# Fitting a minibinder to a DUF86 domain-containing protein

A helical surface that mixes leucines with arginines and glutamines poses a chemical problem: a binder must cover nonpolar side chains while accommodating polar neighbors that are costly to remove from water. Here a 79-residue, three-helix minibinder meets such a surface on a DUF86 domain-containing protein from Oscillatoriophycideae.

Target sequence: MEEYSKSLLLQSAVERQLEILGEASRRIPETFQQKHTKIDWRGIIGLRNIISHQYDQVQPEIVWNIITVRLSPLLEQLQSLLPPLPQ

Starting binder: MSKEIQLKLNLAALILGFLIYAVYKEENGDDEDEEERERAIRFYKEHGEETKRFLREEGDEEELEEFEEKYDERMRRLA

Folding the sequences together gives this model.
Amino acid sequence: MEEYSKSLLLQSAVERQLEILGEASRRIPETFQQKHTKIDWRGIIGLRNIISHQYDQVQPEIVWNIITVRLSPLLEQLQSLLPPLPQ
Amino acid sequence: MSKEIQLKLNLAALILGFLIYAVYKEENGDDEDEEERERAIRFYKEHGEETKRFLREEGDEEELEEFEEKYDERMRRLA
């Protein structure tokens, strides 16, 4: 948290990546999203809205919580949706 | 610190790109919309190459080899 809050460059990079994730999630068909409700699709899609609102309203603590607490479970859930690789 | 977060973000973007193409294809079959297919392939390829570049600079060879094996297999399925 401390390093993150001191680096505007790091904050901007993370915010851009989260925006990309939100846009990509919006493109996934709604029928698929409804089949996999364990994933917080609205939360991921909403990341773009949180970041794109007024430039001084994005709090680093909120973004830090997303990337340190919520990102790893999200990645795990996304990986479980992939078909297993053949051996 | 930023290495681990960057890798997770890249992997998440990769998986979403694969899901866009794979789910769209299964629901519509081999469809007429080559534009969306090519966008998904470009998205997956760009983030895959970015992740490989990141692992060459920041990770070790074992992490890179494991990623390349999985990435190449999924890339074949998109093509």

All structures and effects described here come from a prediction model, and real binding may differ. Every mutation is in the binder, and each variant is compared with the parent sequence, the best design up to that point.

## I5V and E73Q

Binder Ile5, in the first helix, rests against target Ile67, while Glu73 in the binder's third helix meets target Leu85 and Pro86. With I5V and E73Q, predicted binding is essentially unchanged, and the parent sequence stays. Valine still reaches target Ile67, and the looser contact made by glutamine has no evident cost.

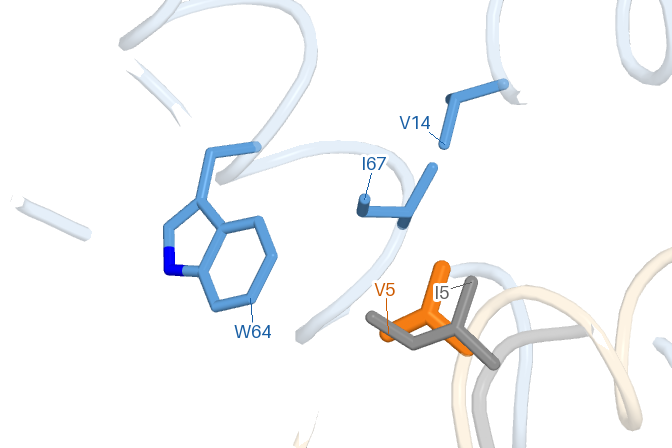
I5V beside target Val14, Trp64 and Ile67, with the old side chain gray, the new one orange and target residues blue. These views use one predicted model apiece and draw its polar contacts as dashes; the text counts only contacts that most of the models share.

## S2T

S2T adds a methyl group where the binder's first helix meets target Leu10. The calculation has no real preference, so serine remains. Threonine touches the same leucine, suggesting that either small side chain serves.

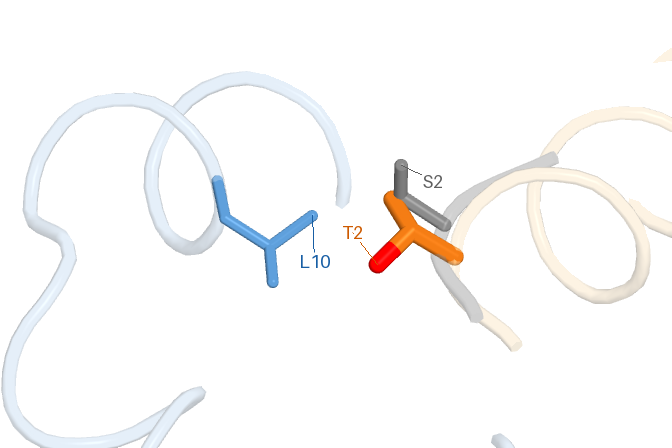
S2T beside target Leu10.

## L16A, V23I, Y44F and H47Q

In the first helix, binder Leu16 contacts target Leu21, Ala24 and Leu78, and binder Val23 contacts target Pro29 and Phe32. The binder's second-helix Tyr44 and His47 have no steady target partners. Mutating all four leaves predicted binding about the same, and none is retained. Binder Ala16 keeps only target Ala24, while isoleucine preserves valine's contacts. The lost leucine packing may be dispensable, or the other mutations may offset it.

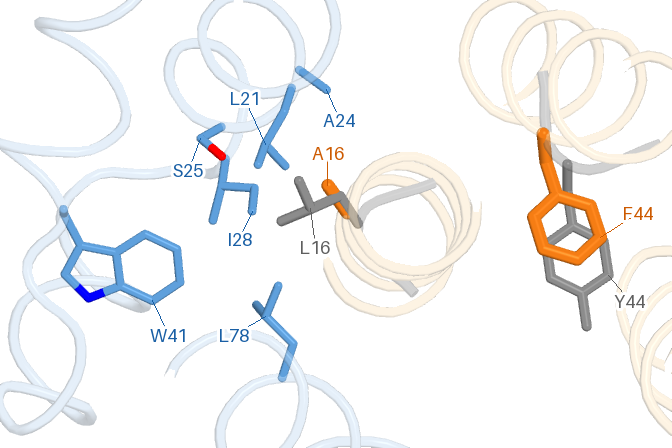
L16A and Y44F, shown with target Leu21, Ala24, Ser25, Ile28, Trp41 and Leu78.

## R74Y

Binder Arg74, in the third helix, lies against Leu85 in the target's tail. R74Y is predicted to bind better and becomes the parent sequence. Tyrosine covers target Leu82, Pro83 and Leu85 and forms a hydrogen bond with the Pro83 backbone. A broad aromatic ring probably suits this nonpolar stretch better than a flexible, charged chain.

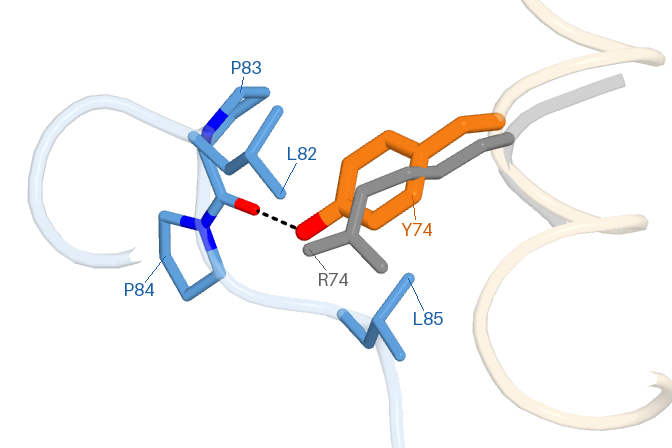
R74Y beside target Leu82, Pro83, Pro84 and Leu85.

## L9M, L11R, E36K and E73A

Binder Leu9 contacts target Val14, Gln17 and Leu71, and binder Leu11 touches target Leu75. The binder's Glu36 forms a salt bridge with target Arg27, and its Glu73 meets target Leu85. Predicted binding is weaker with these four mutations, which are dropped. The model cannot place the binder reliably. Adding charge beside a leucine and reversing a salt-bridge charge are both plausible causes.

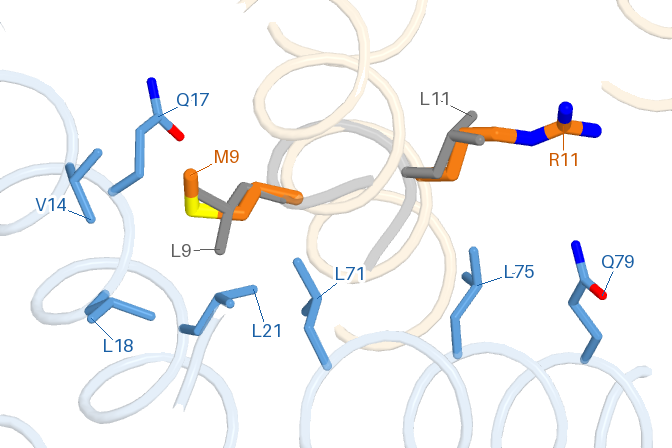
L9M and L11R, shown with target Val14, Gln17, Leu18, Leu21, Leu71, Leu75 and Gln79.

## N10R and E27D

In the first helix, binder Asn10 grazes target Gln17, while binder Glu27 touches target Pro29 and hydrogen-bonds to target Thr31. This variant is more likely to bind, by the model, and both mutations carry forward. Arginine lies along target Gln17, aspartate loses steady contact, and binder Tyr24 now meets target Pro29. The added packing may outweigh the positive charge placed near target Arg16, although neither mutation is tested alone.

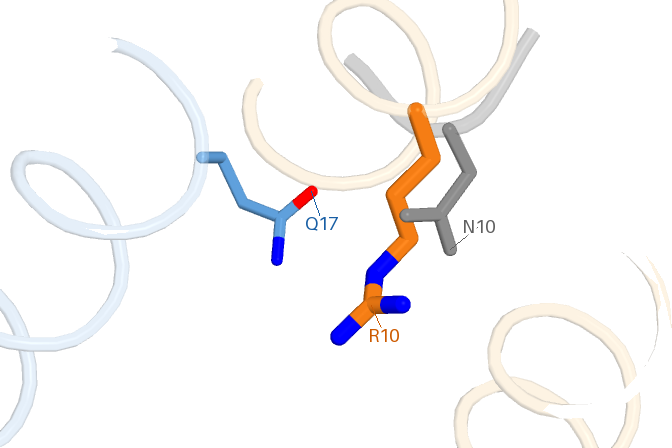
N10R beside target Gln17.

## L9Q

L9Q replaces a binder leucine that sits among target Gln17, Leu18 and Leu71. Predicted binding is reduced, so leucine stays. Glutamine hydrogen-bonds to the backbone of target Val14 but no longer packs against target Leu18. One hydrogen bond probably cannot repay the cost of taking an amide out of water into these largely nonpolar surroundings.

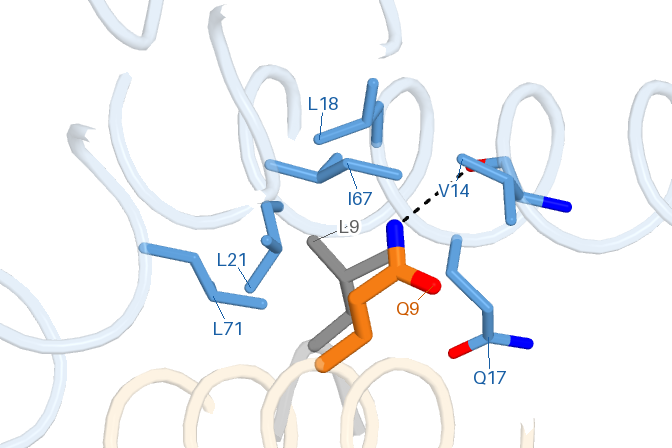
L9Q among target Val14, Gln17, Leu18, Leu21, Ile67 and Leu71.

## L11F and I20F

Binder Leu11 contacts target Leu75, and binder Ile20 contacts target Arg27 and Ile28. Changing both to phenylalanine is disfavored by the calculation, and the parent sequence stands. The first ring only brushes target Leu75, and the second loses target Ile28. Rigid rings may follow these surfaces less closely than branched aliphatic chains do.

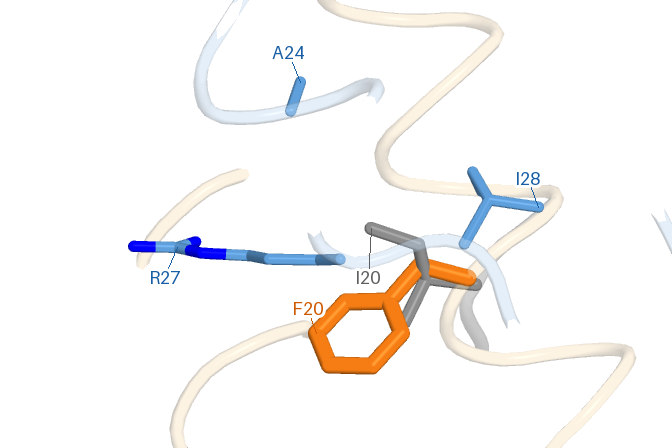
I20F beside target Ala24, Arg27 and Ile28.

## K8M, I15Y, L16M and V23F

Binder Lys8 lies across target Leu71 and Leu75 and hydrogen-bonds to target Ser72. The binder's Ile15 meets target Leu78, Gln79 and Leu82, its Leu16 a patch around target Leu21 and Trp41, and its Val23 target Pro29 and Phe32. The fourfold variant is predicted to bind much worse and is discarded. No dependable complex emerges. Methionine cannot replace lysine's hydrogen bond, and the rings may crowd the interface, but the causes cannot be separated.

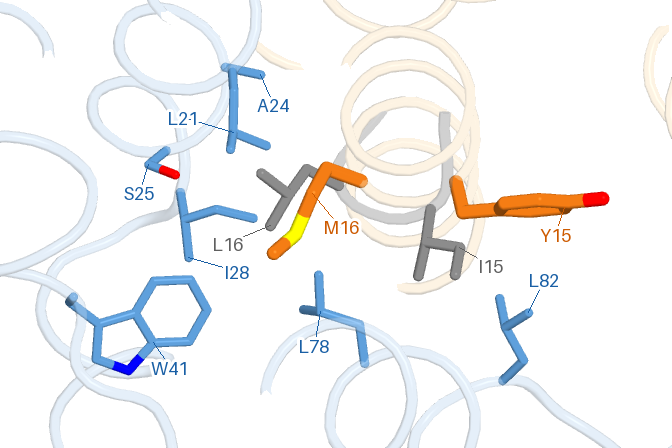
L16M and I15Y, with the variant laid onto the parent's pose, beside target Leu21, Ala24, Ser25, Ile28, Trp41, Leu78 and Leu82.

## Q6L, F18L, E36A and K70I

Binder Gln6 skims target Leu10, Ala13 and Val14, and binder Phe18 covers target Leu82 and Pro83. The binder's Glu36 pairs with target Arg27, while its Lys70 has no steady partner. These mutations make predicted binding far weaker, and none is kept. The binding geometry becomes uncertain, possibly because an aromatic contact and a salt bridge disappear together.

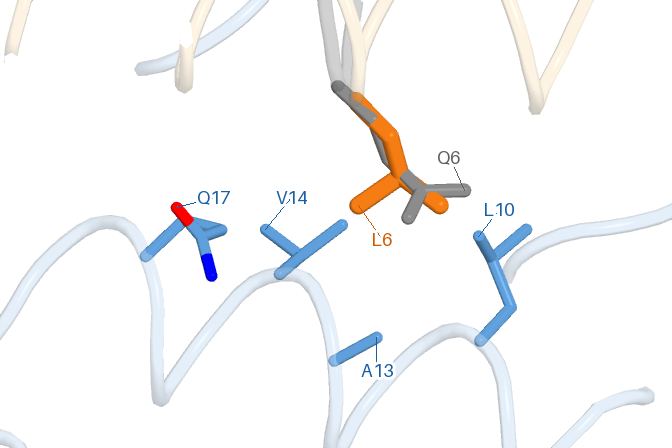
Q6L beside target Leu10, Ala13, Val14 and Gln17.

## R39E

Arg39, in the binder's second helix, sits against target Arg27, bringing two positive charges together. R39E leaves predicted binding about unchanged and is not adopted. Glutamate scarcely reaches the target arginine and forms no salt bridge, which may be why reversing the charge gains nothing.

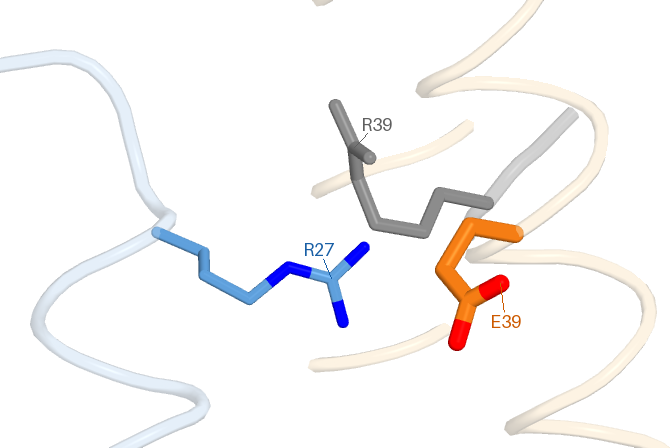
R39E beside target Arg27.

## Y74F and R77M

Binder Tyr74 covers target Leu82, Pro83 and Leu85 and hydrogen-bonds to the Pro83 backbone. Binder Arg77 touches the same proline and hydrogen-bonds to the backbone of target Pro84. The double mutant is about as likely to bind, by the model, so the parent sequence remains. Both hydrogen bonds vanish, but phenylalanine preserves the ring's contacts and methionine meets target Pro83 and Pro86. Nonpolar coverage therefore seems to matter more along this tail.

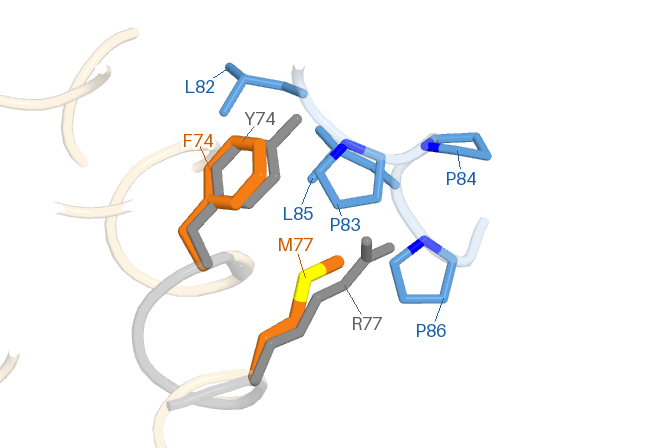
Y74F and R77M along target Leu82, Pro83, Pro84, Leu85 and Pro86.

## A13L, Y24Q, F43W and Y74E

The binder's Ala13, Tyr24 and Phe43 touch target Leu21, Pro29 and Ile20, respectively, and its Tyr74 covers the target's tail. Predicted binding is sharply reduced when all four change, and the variant is set aside. No trustworthy arrangement is found. Two tyrosines become polar, nonaromatic residues while two other side chains grow, so either lost packing or crowding could be responsible.

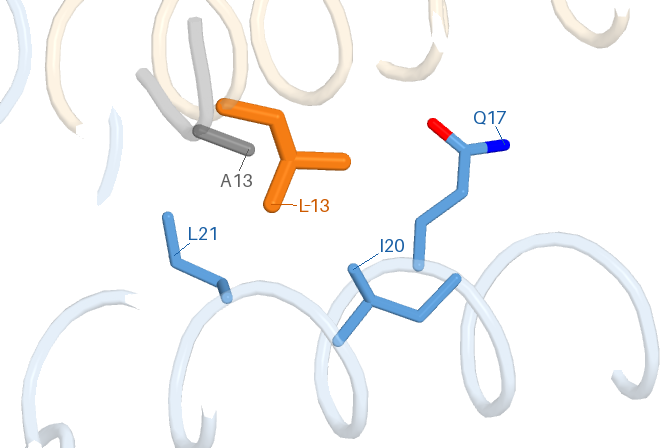
A13L beside target Gln17, Ile20 and Leu21.

## A12D and E36S

Binder Ala12 faces target Leu21, Leu75 and Leu78 with only slight contact, and binder Glu36 makes the salt bridge to target Arg27. The calculation strongly disfavors A12D with E36S, and both are dropped. The model settles on no reliable complex. Burying a carboxylate among leucines should be costly, though losing the salt bridge may also contribute.

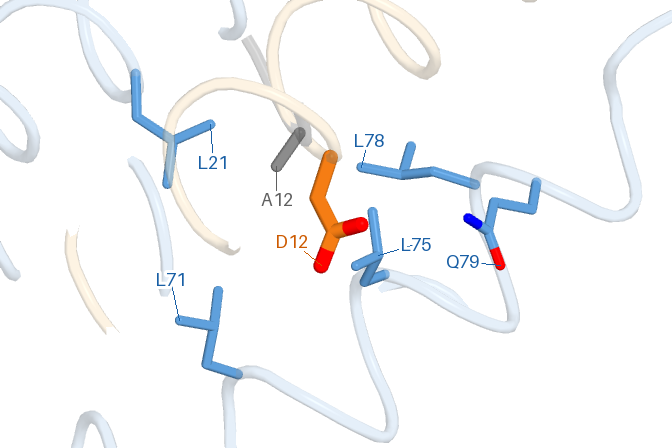
A12D, with the variant laid onto the parent's pose, beside target Leu21, Leu71, Leu75, Leu78 and Gln79.

## A12M, G17Y, F18Y and D27E

Binder Ala12 hardly reaches the target leucines around it, binder Gly17 and Asp27 lack steady partners, and binder Phe18 covers target Leu82 and Pro83. With these four first-helix mutations, predicted binding is much stronger, and the variant becomes the parent sequence.

Binder Met12 extends among target Leu21, Ile44, Leu71, Leu74, Leu75 and Leu78. The binder's Tyr17 gains target Ala24, its Tyr18 keeps phenylalanine's contacts, and its restored Glu27 brushes target Pro29 and Thr31. Filling a hydrophobic pocket with flexible methionine is an attractive explanation, and replacing glycine may steady the helix, but no variant isolates either effect.

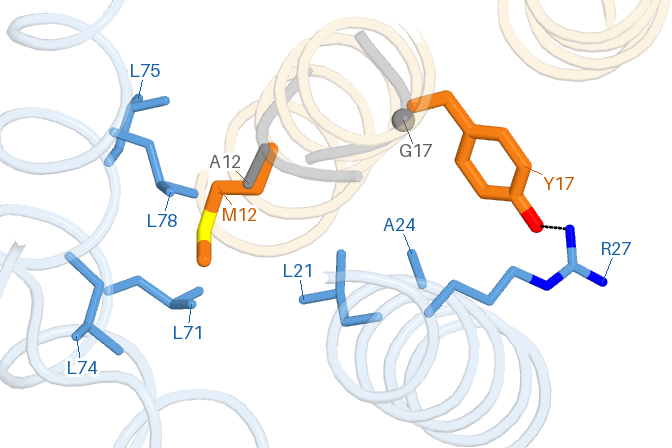
A12M and G17Y among target Leu21, Ala24, Arg27, Leu71, Leu74, Leu75 and Leu78.

## L9F and H47Y

Binder Leu9 now contacts target Val14, Gln17, Leu18 and Leu71, while binder His47 grazes target Gln17. This pair of mutations is predicted to bind far worse and is not retained. Phenylalanine additionally reaches target Leu21 and Ile67, and tyrosine hydrogen-bonds to target Gln17 and touches target Ile20. However, the binder's Ile5, Gln6 and Arg10 each lose a contact, suggesting that the added bulk shifts the first helix.

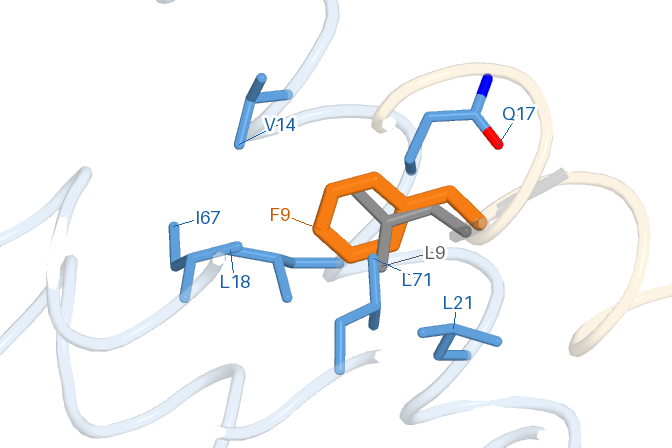
L9F, from the variant with H47Y, among target Val14, Gln17, Leu18, Leu21, Ile67 and Leu71.

## L11R

Binder Leu11 rests on target Leu75. L11R alone makes the binder much less likely to bind, by the model, so leucine remains. Arginine still touches target Leu75, but binder Leu9 loses target Val14 and binder Leu16 loses target Leu21. Together with the earlier phenylalanine and arginine variants, this suggests that the position suits a compact aliphatic side chain.

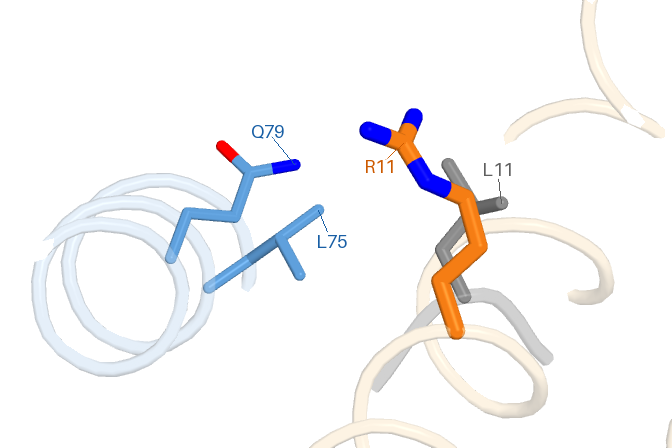
L11R beside target Leu75 and Gln79.

## L9F and V23G

Binder Leu9 sits among target Val14, Gln17, Leu18 and Leu71, and binder Val23 meets target Pro29 and Phe32. Predicted binding is greatly reduced by L9F with V23G, and the parent sequence stands. The ring again adds contacts, while binder Ile5 loses target Thr68 and Leu71. Glycine gives up most of valine's packing and may loosen the helix, so either mutation could contribute.

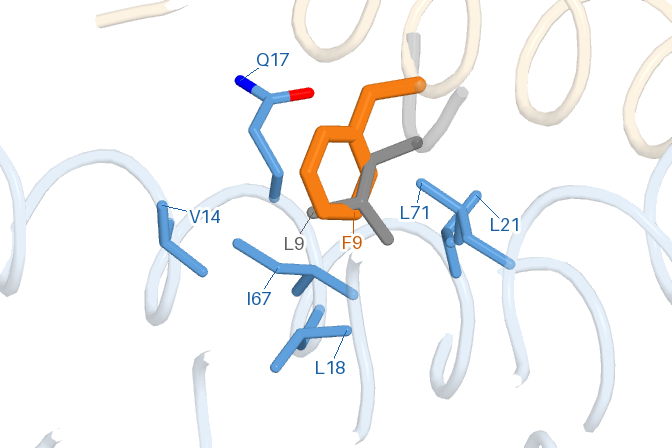
L9F, from the variant with V23G, among target Val14, Gln17, Leu18, Leu21, Ile67 and Leu71.

## L9F

Here binder Leu9, with the same target neighbors, is the only residue changed. The calculation strongly disfavors L9F, and it is dropped. The ring reaches target Leu21 and Ile67, but the binder's Gln6, Phe43 and Phe54 lose target Ala13, Ile20 and Leu10, respectively. Phenylalanine thus suffices for a large predicted loss, probably because it is too bulky to let the surrounding interface settle. Touching more residues need not mean fitting better.

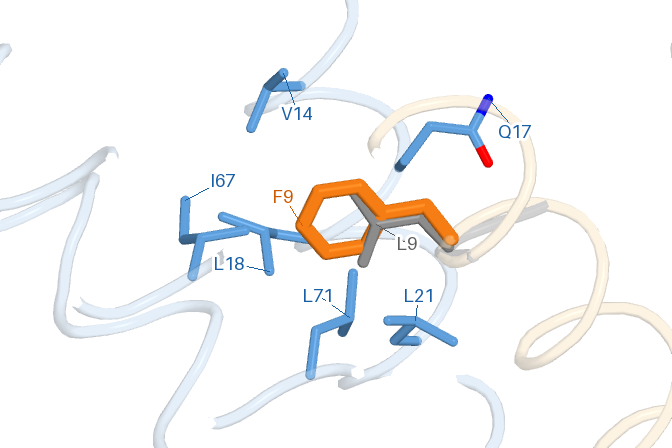
L9F alone among target Val14, Gln17, Leu18, Leu21, Ile67 and Leu71.

## What this target wants from a binder

The best design comes from the A12M, G17Y, F18Y and D27E variant and also carries N10R and R74Y, with position 27 back at its original glutamate. It is predicted to bind far better than the starting binder, with a confidently modelled interface.

Final binder: MSKEIQLKLRLMALILYYLIYAVYKEENGDDEDEEERERAIRFYKEHGEETKRFLREEGDEEELEEFEEKYDEYMRRLA

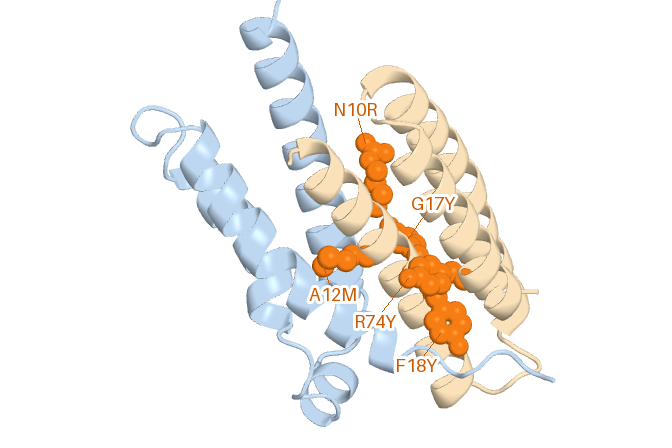
The whole final complex, with the target pale blue, the binder pale orange and side chains that differ from the start as orange spheres.

The predictions favor a first helix that lays well-fitted nonpolar side chains along the target's leucine-rich surface. The clearest preferences are for leucine at binder positions 9 and 11. Binder Met12 fills the central pocket in the best design, with Ile5, Ile15, Leu16, Leu19, Ile20 and Val23 extending the binder's hydrophobic face. Binder Lys8 adds a hydrogen bond to target Ser72.

Along the target's proline-rich tail, the predictions favor an aromatic ring at binder position 74, whose hydroxyl appears optional, accompanied by another ring at position 18. Tyr17 and Arg10 also belong to favored binder variants, though their individual contributions are unresolved. Conservative changes at binder positions 2, 5 and 73, and charge reversal at 39, make little predicted difference.

The calculations argue against glutamine or phenylalanine at binder position 9 and arginine at 11. More tentatively, they discourage a carboxylate at 12, rings at 11 and 20, and replacing binder Glu36, all of which were tried only in combination. Overall, they favor filling empty nonpolar space while preserving the size and character of side chains that already fit.